Q: The target is PTS glucose transporter subunit IIA from Erysipelotrichales: MFKFLKNKSKKKILAPSEGYLMDLKSSKDELFSQKTLGDGFYIKMSDDKVYSPINGVVVSVFPTNHAFCIKGHNGEEIMVHIGVDTNLLNNGVIESKFKKGDEISEGDLLAEINLEEFKRLRIDAEVYVFILNNLEIDKDYRNDKSYVYDGDCILEMKE

The starting antibody Fv, numbered sequentially along each chain, is: VH: QVHLQQSGAELMKPGASVKISCKASGYTFTDYKMEWVKQRPGHGLEWIGDIYPGNGKTNYNENFKGKATFTADSSSNTAYMQLSSLTSEDSAVYYCARANRSSDFVFLYWGQGTLVTVSA VL: DIVMTQSPSSLTVTAGEKVTMSCKSSQSDNEYYSYSLLLTWYQQIPGQPPKLLIYWLSIRYSGVPDRFTGSGSGTDFTLTINSVQAEDLAVYYCQNYYNNTVTFGAGTKLELK

Structure prediction before any mutation:
């Protein structure tokens, strides 16, 4: 017997992957490091799986499955962006079963990357989480260069 | 600071070839696509194509296949575009632009432009 | 081939007016991918190279005033300038991206009375 109150009572942003959590300022991409898309974080991935950082609806999926926009049930608008060198991606390097309109729960497997292809293409395995709609942070658990596990709470957003 | 410095204006005769340079500084040249864009007087922007200096891969607009050829010299951080068999339709300002990595459809930094004039 | 159609080709307005210009793409989204979200706008001030204004359909680049708004869905997109300023005198280009191919619209020239 699960309760729907868990989803409603929390505006948490979870780590989408296992690895080293990094401040956006360290990103090699200027648009990411300047926070033009918004505040957030990224993870130098230690694994090949990307999990949803929130409960919500997938509202956009970008070609090659390298970026997803998820609208949270509490008004969060999140982008999950996989990798930086998108010009090197081919179809099938990032796989996902999610499409526009699908419901998604925190911790669901959003995407899976082919790490051998990332290495062959010289693409760094990084996953970014951006908060697109200027929500204020209530609790900030970001610790630059710390090791995190998927599902660890990184941010709690204000109502 | 990212900077793209293009070669100077060219006055050319029909049938000749011209090579335009775009020297990059302030970033790792081999990590980013270099884009080429044409702008005729009174016309809009027209994408010619790009080159990824890291592996030499090129993409050309179909309208410029056989007209434009891209090369890159990583030792000098310079991208080149050669235009062949010049006609009056090739008279334009030509820009190089560096694509963003994560949004590689975004042309974030632009050179100052190179005017090519093809006289009768 | 993708066709990008911008209208009107030119606009003359009074400073302080709200301006809306249109960009239409021959490429639509499909069930799986949101191609429309790659829609990009550039501003070209006379005598200067183009510069990034809006990307990801609606995200303003750093330093772009909030009077600029990109919007749209499917194949129909708009750039809105809520209160036109003298420094906004420029040509505005939309851009689509599909299958490693970039296509620009023909531009909308903004002039002040």
């Amino acid at each position: 017997m699960f309760k729907f109150l868990k989803n409603k009572s929390k505006k948490k942003i979870l780590a989408p992957s296992e690895g080293y959590l990094m401040d956006l300022k360290s990103s090699k991409d200027e648009l990411f490091s300047q926070k033009t898309l918004g505040d957030g974080f990224y993870i130098k991935m230690s694994d090949d799986k990307v999990y949803s950082p929130i409960n919500g609806v997938v509202v956009s999926v970008f070609p090659t499955n390298h970026a997803f926009c998820i609208k949270g049930h509490n008004g969060e608008e999140i982008m999950v962006h996989i990798g930086v060198d998108t010009n090197l991606l081919n179809n099938g390097v990032i796989e996902s079963k999610f499409k526009k309109g699908d419901e998604i729960s925190e911790g669901d497997l959003l995407a899976e990357i082919n790490l051998e292809e990332f290495k062959r293409l010289r693409i760094d395995a990084e996953v970014y989480v951006f908060i697109l709609n200027n929500l204020e942070i209530d609790k900030d658990y970001r610790n630059d260069k710390s090791y995190v596990y998927d599902g660890d709470c990184i941010l709690e957003m204000k109502e | 600071q990212v900077h793209l410095q293009q070669s100077g204006a060219e006055l050319m005769k029909p049938g000749a070839s011209v090579k335009i340079s775009c020297k990059a500084s302030g970033y790792t040249f081999t990590d980013y696509k270099m884009e080429w864009v044409k702008q005729r007087p009174g016309h809009g922007l027209e994408w010619i194509g790009d080159i990824y200096p890291g592996n030499g891969k090129t993409n050309y607009n179909e309208n410029f296949k056989g007209k434009a050829t891209f090369t890159a010299d990583s030792s000098s951080n310079t991208a080149y575009m050669q235009l062949s068999s010049l006609t009056s339709e090739d008279s334009a300002v030509y820009y190089c632009a560096r694509a963003n990595r994560s949004s590689d459809f975004v042309f974030l930094y632009w050179g100052q432009g190179t005017l090519v004039t093809v006289s009768a | 081939d993708i066709v990008m159609t911008q209208s009107p080709s030119s606009l003359t307005v009074t400073a302080g007016e709200k301006v809306t210009m249109s960009c239409k793409s021959s490429q639509s989204d499909n069930e799986y991918y949101s191609y429309s979200l790659l829609l990009t706008w550039y501003q070209q001030i006379p005598g200067q190279p183009p510069k990034l204004l809006i990307y990801w359909l609606s995200i303003r680049y750093s330093g772009v005033p909030d009077r600029f708004t990109g919007s749209g869905s499917g194949t129909d997109f708009t750039l809105t300038i809520n209160s036109v300023q003298a420094e906004d005198l420029a040509v505005y280009y939309c851009q689509n991206y599909y299958n490693n191919t970039v296509t620009f619209g023909a531009g909308t020239k903004l002039e002040l009375k």

A: All structures here are modeled, and the effects on binding are estimates that no experiment has tested.

Q: What happens with heavy K33L + N100A + F105Y + light N99D?

A: Heavy Lys33 grazes target Asn87, while heavy Asn100 hydrogen-bonds to target Asp29 and rests against Leu31. The other two have no lasting contact. Predicted binding is reduced. Heavy Leu33 and Tyr105 both meet target Asn87, and heavy Ala100 keeps the leucine contact but loses the hydrogen bond. With four replacements together, none can be singled out.

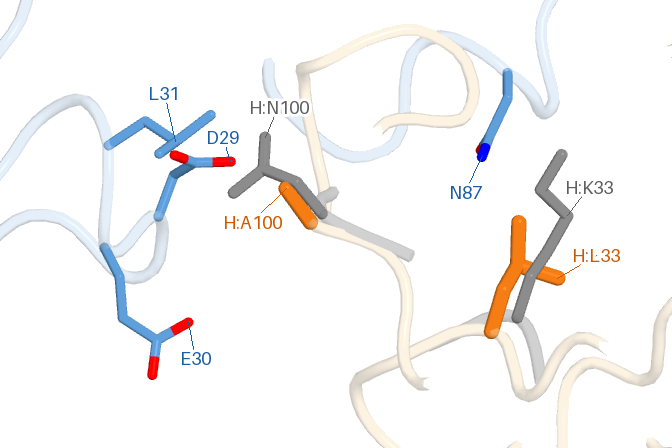
Heavy N100A and K33L near target Asp29, Leu31 and Asn87, with old side chains gray, new ones orange and target residues blue. These views use one predicted model apiece and draw its polar contacts as dashes; the discussion ignores those that don't recur across predictions.

Q: What about heavy N100R?

A: The starting design remains the incumbent, with heavy Asn100 against target Asp29 and Leu31. This mutant is strongly disfavored by the calculation. The arginine cannot be placed reliably, so its contacts offer no explanation, though it may simply be too large.

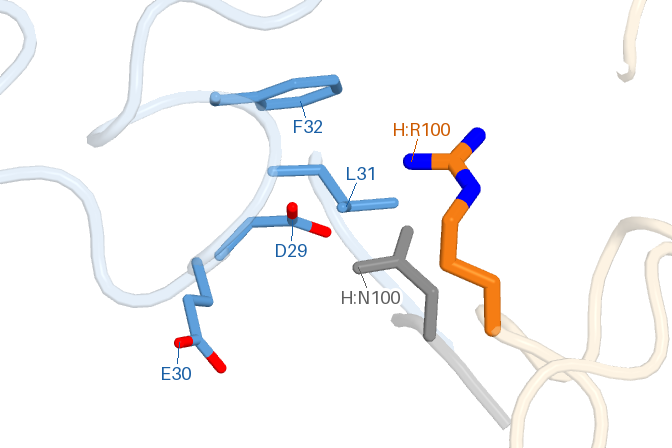
Heavy N100R with target Asp29, Glu30, Leu31 and Phe32.

Q: And heavy S102D, further along CDR-H3?

A: The serine hydrogen-bonds to target Asp29, Val84 and Thr86, largely through backbone atoms, and lies against Phe32. Predicted affinity decreases. The aspartate finds hydrogen bonds to target His81 and the Asp85 backbone, but sits close to Asp29. Repulsion between the two carboxylates probably outweighs those gains.

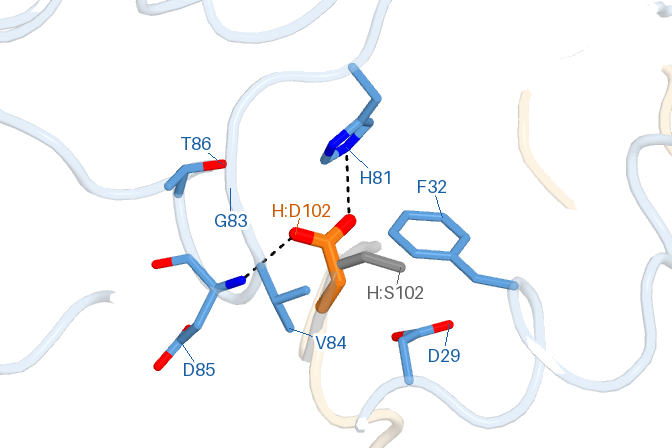
Heavy S102D among target Asp29, Phe32, His81, Val84 and Asp85.

Q: How does light D29G fare?

A: This CDR-L1 aspartate forms a salt bridge with target Lys100. The predicted effect is negative. Glycine makes no stable contact, and light Glu31 also leaves target Lys99. The lost charge pair or a floppier loop could be responsible.

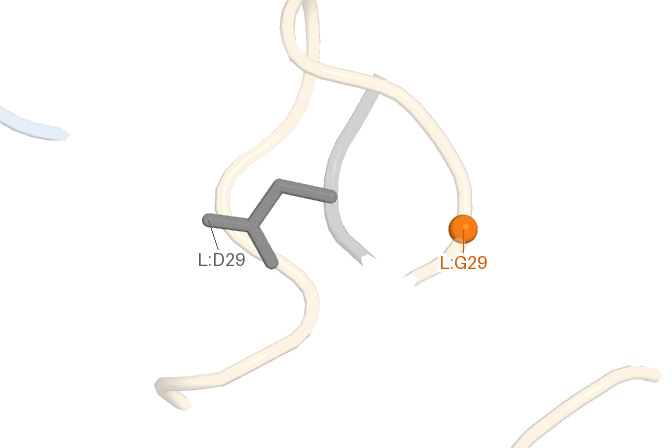
Light D29G, with the old binder superimposed on the new pose.

Q: What does light I59D do?

A: The isoleucine, in CDR-L2, leans on target Thr36 and Leu37. Predicted binding is weaker. The aspartate gains a salt bridge to target Lys35, but the original packing goes, as does that of light Tyr55 against the same two residues. A charge pair seems a poor trade for this nonpolar contact.

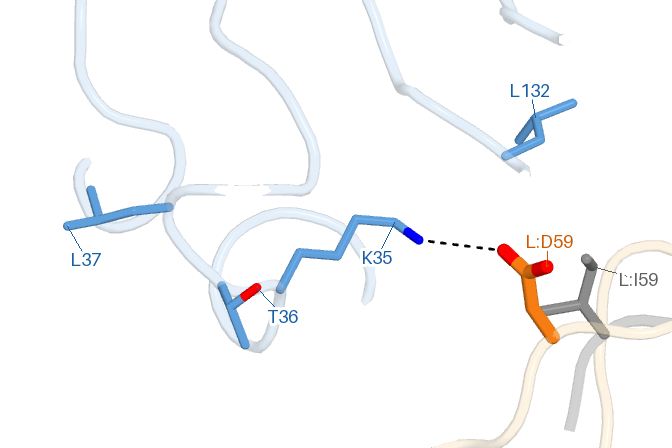
Light I59D beside target Lys35, Thr36 and Leu37.

Q: And light Y55K?

A: This framework tyrosine spans target Leu31, Thr36 and Leu37. Predicted affinity decreases sharply. Of those, lysine reaches only Leu31, and light Trp56 loses touch with target Met79. The leucine-rich patch likely suits a broad ring better than a thin, charged chain.

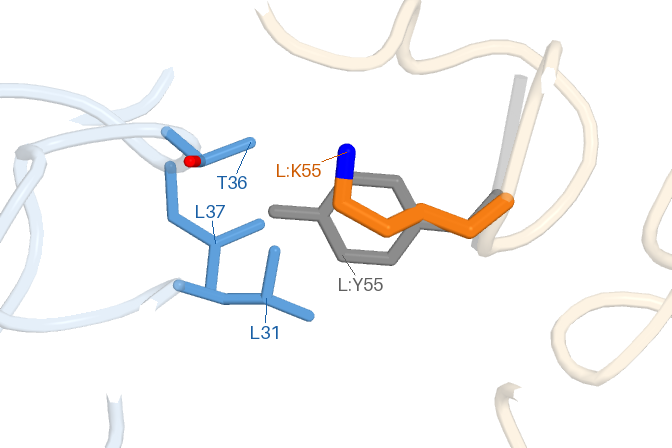
Light Y55K with target Leu31, Thr36 and Leu37.

Q: What comes of light E31W?

A: The CDR-L1 glutamate lies alongside target Lys99. The calculation disfavors the replacement. Tryptophan still touches that lysine, but its bulk presumably does not make up for removing a negative charge near a positive one.

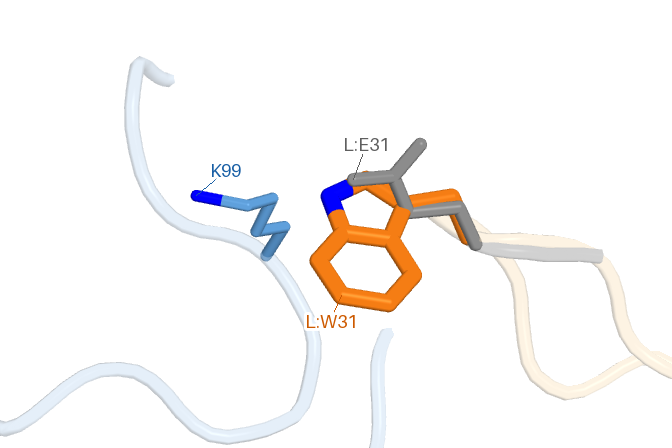
Light E31W next to target Lys99.

Q: How about heavy R101N + light I59T?

A: Heavy Arg101 forms a salt bridge with target Asp85 and a backbone hydrogen bond to Asp29, while touching the like-charged Lys28. Light Ile59 covers target Thr36 and Leu37. Predicted binding is reduced. The asparagine hydrogen-bonds to target Asp85 and contacts Val84, while the threonine only skims the isoleucine's partners. Either the missing salt bridge or the thinner packing could account for it.

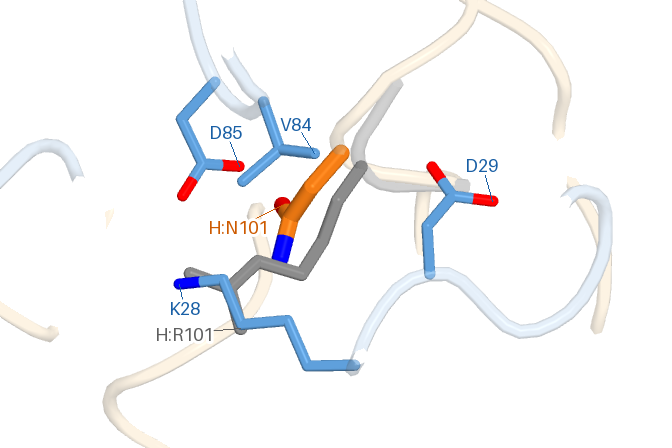
Heavy R101N with target Lys28, Asp29, Val84 and Asp85.

Q: What does light L37D do?

A: This CDR-L1 leucine sits against target Ser60 and Phe62. Predicted binding is improved, and the mutant becomes the incumbent. The aspartate hydrogen-bonds to target Ser60, which suggests that this strand's hydroxyl is better served by a polar partner than by a hydrocarbon.

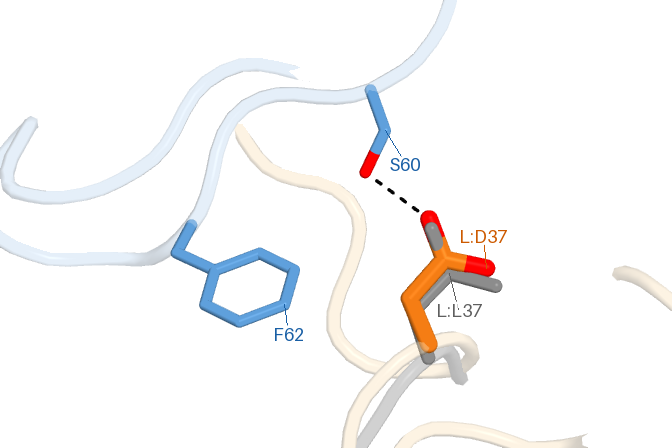
Light L37D beside target Ser60 and Phe62.

Q: And heavy D104P?

A: The CDR-H3 aspartate touches target Asn87 and hydrogen-bonds to its backbone. Predicted binding is essentially unchanged, so the incumbent stays. Proline keeps the packing without the hydrogen bond, and a stiffer loop may offset that loss.

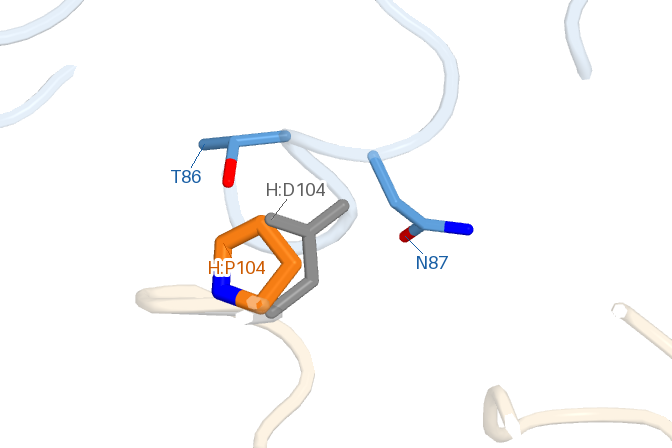
Heavy D104P with target Thr86 and Asn87.

Q: What happens with heavy Y52L + light Y32W + Y33K + Y35M?

A: In the incumbent, heavy Tyr52 contacts target Leu88, and light Tyr32 contacts target Lys99. Light Tyr33 covers target Val61, Phe62 and Pro63, sharing the proline with light Tyr35. The predicted effect is strongly negative. The tryptophan shifts to target Pro63 and Thr64, and the other three new residues hold no steady contact. Stripping rings from these nonpolar surfaces is the likely cost, though the replacements cannot be weighed separately.

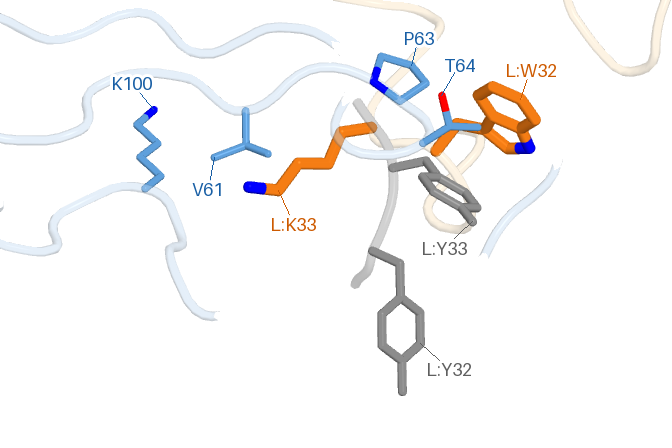
Light Y32W and Y33K near target Val61, Pro63, Thr64 and Lys100, with the old binder superimposed on the new pose.

Q: How does heavy K33L + D104P fare?

A: Both old residues touch target Asn87 in the incumbent, the aspartate also bonding to its backbone. Predicted affinity increases, and both replacements are carried forward. Leucine and proline each rest against that asparagine. Since the proline alone is neutral, the leucine appears to supply the gain, perhaps by packing without burying a charge. It may depend on its surroundings, as it is also part of the disfavored first mutant.

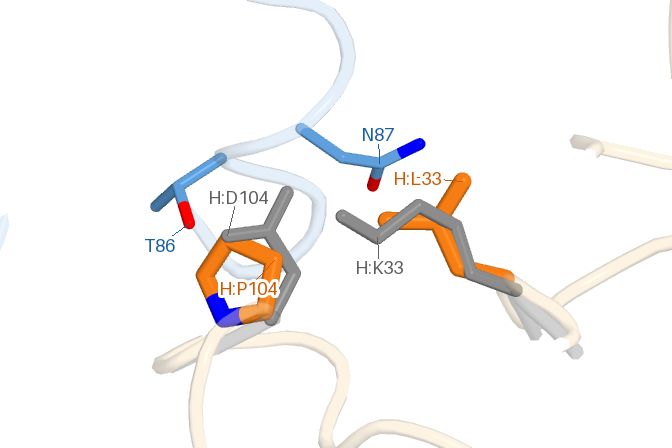
Heavy D104P and K33L with target Thr86 and Asn87.

Q: What about heavy N100A + S103A + F105Y + light Y32N?

A: Heavy Asn100 engages target Asp29 and Leu31, heavy Ser103 brushes target Thr86, and heavy Phe105 has no regular partner. Light Tyr32 lies against target Lys99. The mutant is favored by the calculation and takes over as incumbent.

Light Asn32 hydrogen-bonds to target Lys99, although light Asp29 and Glu31 lose their lysine contacts. Heavy Ala100 stays against target Leu31, while heavy Ala103 and Tyr105 make only glancing contact. The new hydrogen bond may help, but no replacement is isolated, and heavy N100A and F105Y also occur in the first mutant.

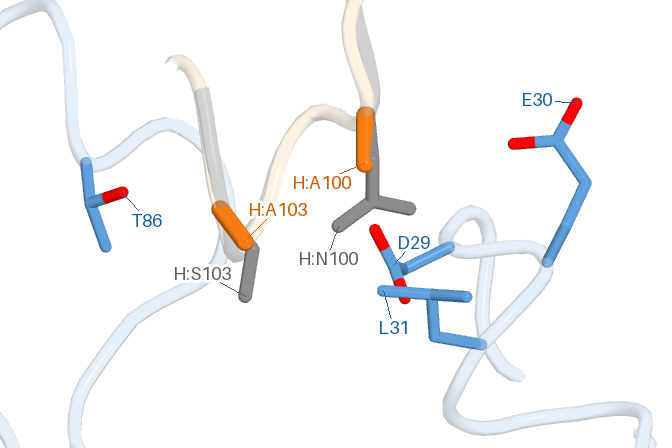
Heavy N100A and S103A with target Asp29, Glu30, Leu31 and Thr86.

Q: And heavy Y52Q + Y109F?

A: Heavy Tyr52, in CDR-H2, rests on target Leu88, and heavy Tyr109 just reaches target Glu30. Predicted binding is weaker. Phenylalanine keeps the faint contact, but glutamine has no stable partner, and light Asn32 loses its bond to target Lys99. Uncovering target Leu88 is a plausible cause, in keeping with the earlier mutant containing heavy Y52L, though neither changes that position alone.

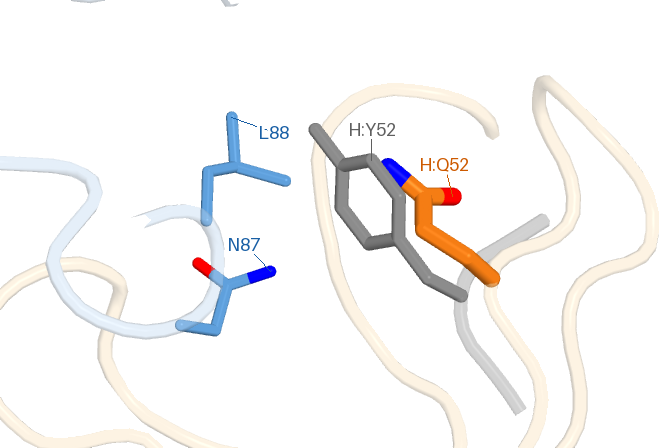
Heavy Y52Q near target Asn87 and Leu88.

Q: What comes of light L38N + Y55F?

A: Light Leu38 packs against target Phe62 and Pro63. Light Tyr55 covers target Leu31, Thr36 and Leu37, and in the incumbent also hydrogen-bonds to that threonine. Predicted binding is greatly reduced. The asparagine scarcely reaches target Pro63, while the phenylalanine retains the packing but lacks the hydroxyl for the bond. Heavy Leu33 and Tyr52 lose their contacts too. Either local loss could matter, possibly by shifting the whole Fv.

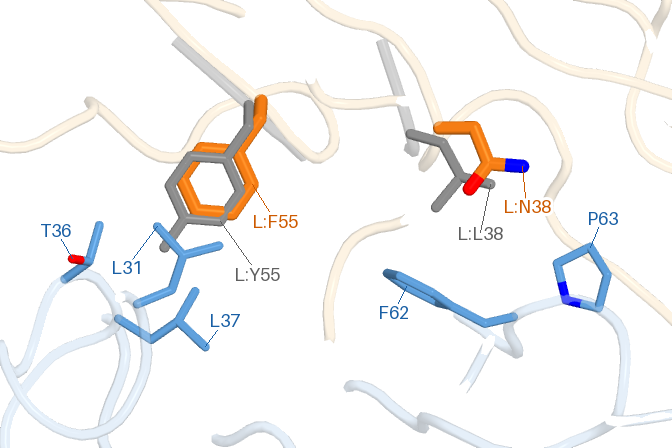
Light Y55F and L38N with target Leu31, Thr36, Leu37, Phe62 and Pro63.

Q: Which design comes out best overall?

A: It is the one carrying heavy K33L + N100A + S103A + D104P + F105Y and light Y32N + L37D. Its predicted binding is much stronger than the starting design's, and its interface is modeled with confidence.

Its sequence is: VH: QVHLQQSGAELMKPGASVKISCKASGYTFTDYLMEWVKQRPGHGLEWIGDIYPGNGKTNYNENFKGKATFTADSSSNTAYMQLSSLTSEDSAVYYCARAARSAPYVFLYWGQGTLVTVSA VL: DIVMTQSPSSLTVTAGEKVTMSCKSSQSDNENYSYSDLLTWYQQIPGQPPKLLIYWLSIRYSGVPDRFTGSGSGTDFTLTINSVQAEDLAVYYCQNYYNNTVTFGAGTKLELK

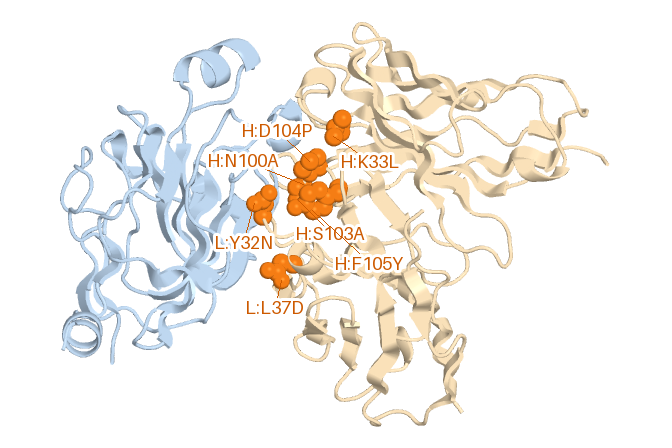
The whole final complex, with the target pale blue, the binder pale orange and side chains that differ from the start as orange spheres.

Q: What does this target want from a binder?

A: The predictions favor a CDR-H3 that complements the target's acidic residues, with heavy Arg98 and Arg101 paired to target Glu30 and Asp85, and a small, neutral heavy Ser102 beside target Asp29. Nearby, they favor heavy Leu33 together with Pro104 against target Asn87, and apparently the ring of heavy Tyr52 on target Leu88.

On the light chain, they favor aromatic and aliphatic cover for two nonpolar patches. Light Tyr33, Tyr35 and Leu38 sit over target Val61 to Pro63, light Tyr55 and Ile59 sit around target Leu37, and light Trp56 bridges the two. Polar partners suit the adjoining polar residues, with light Asp37 at target Ser60 and, less certainly, light Asn32 at target Lys99.

The calculations disfavor arginine at heavy 100, aspartate at heavy 102, charged replacements at light 55 and 59, and giving up the acids at light 29 and 31. A new salt bridge or hydrogen bond is not enough when it sacrifices packing on the target's leucines or brings like charges together.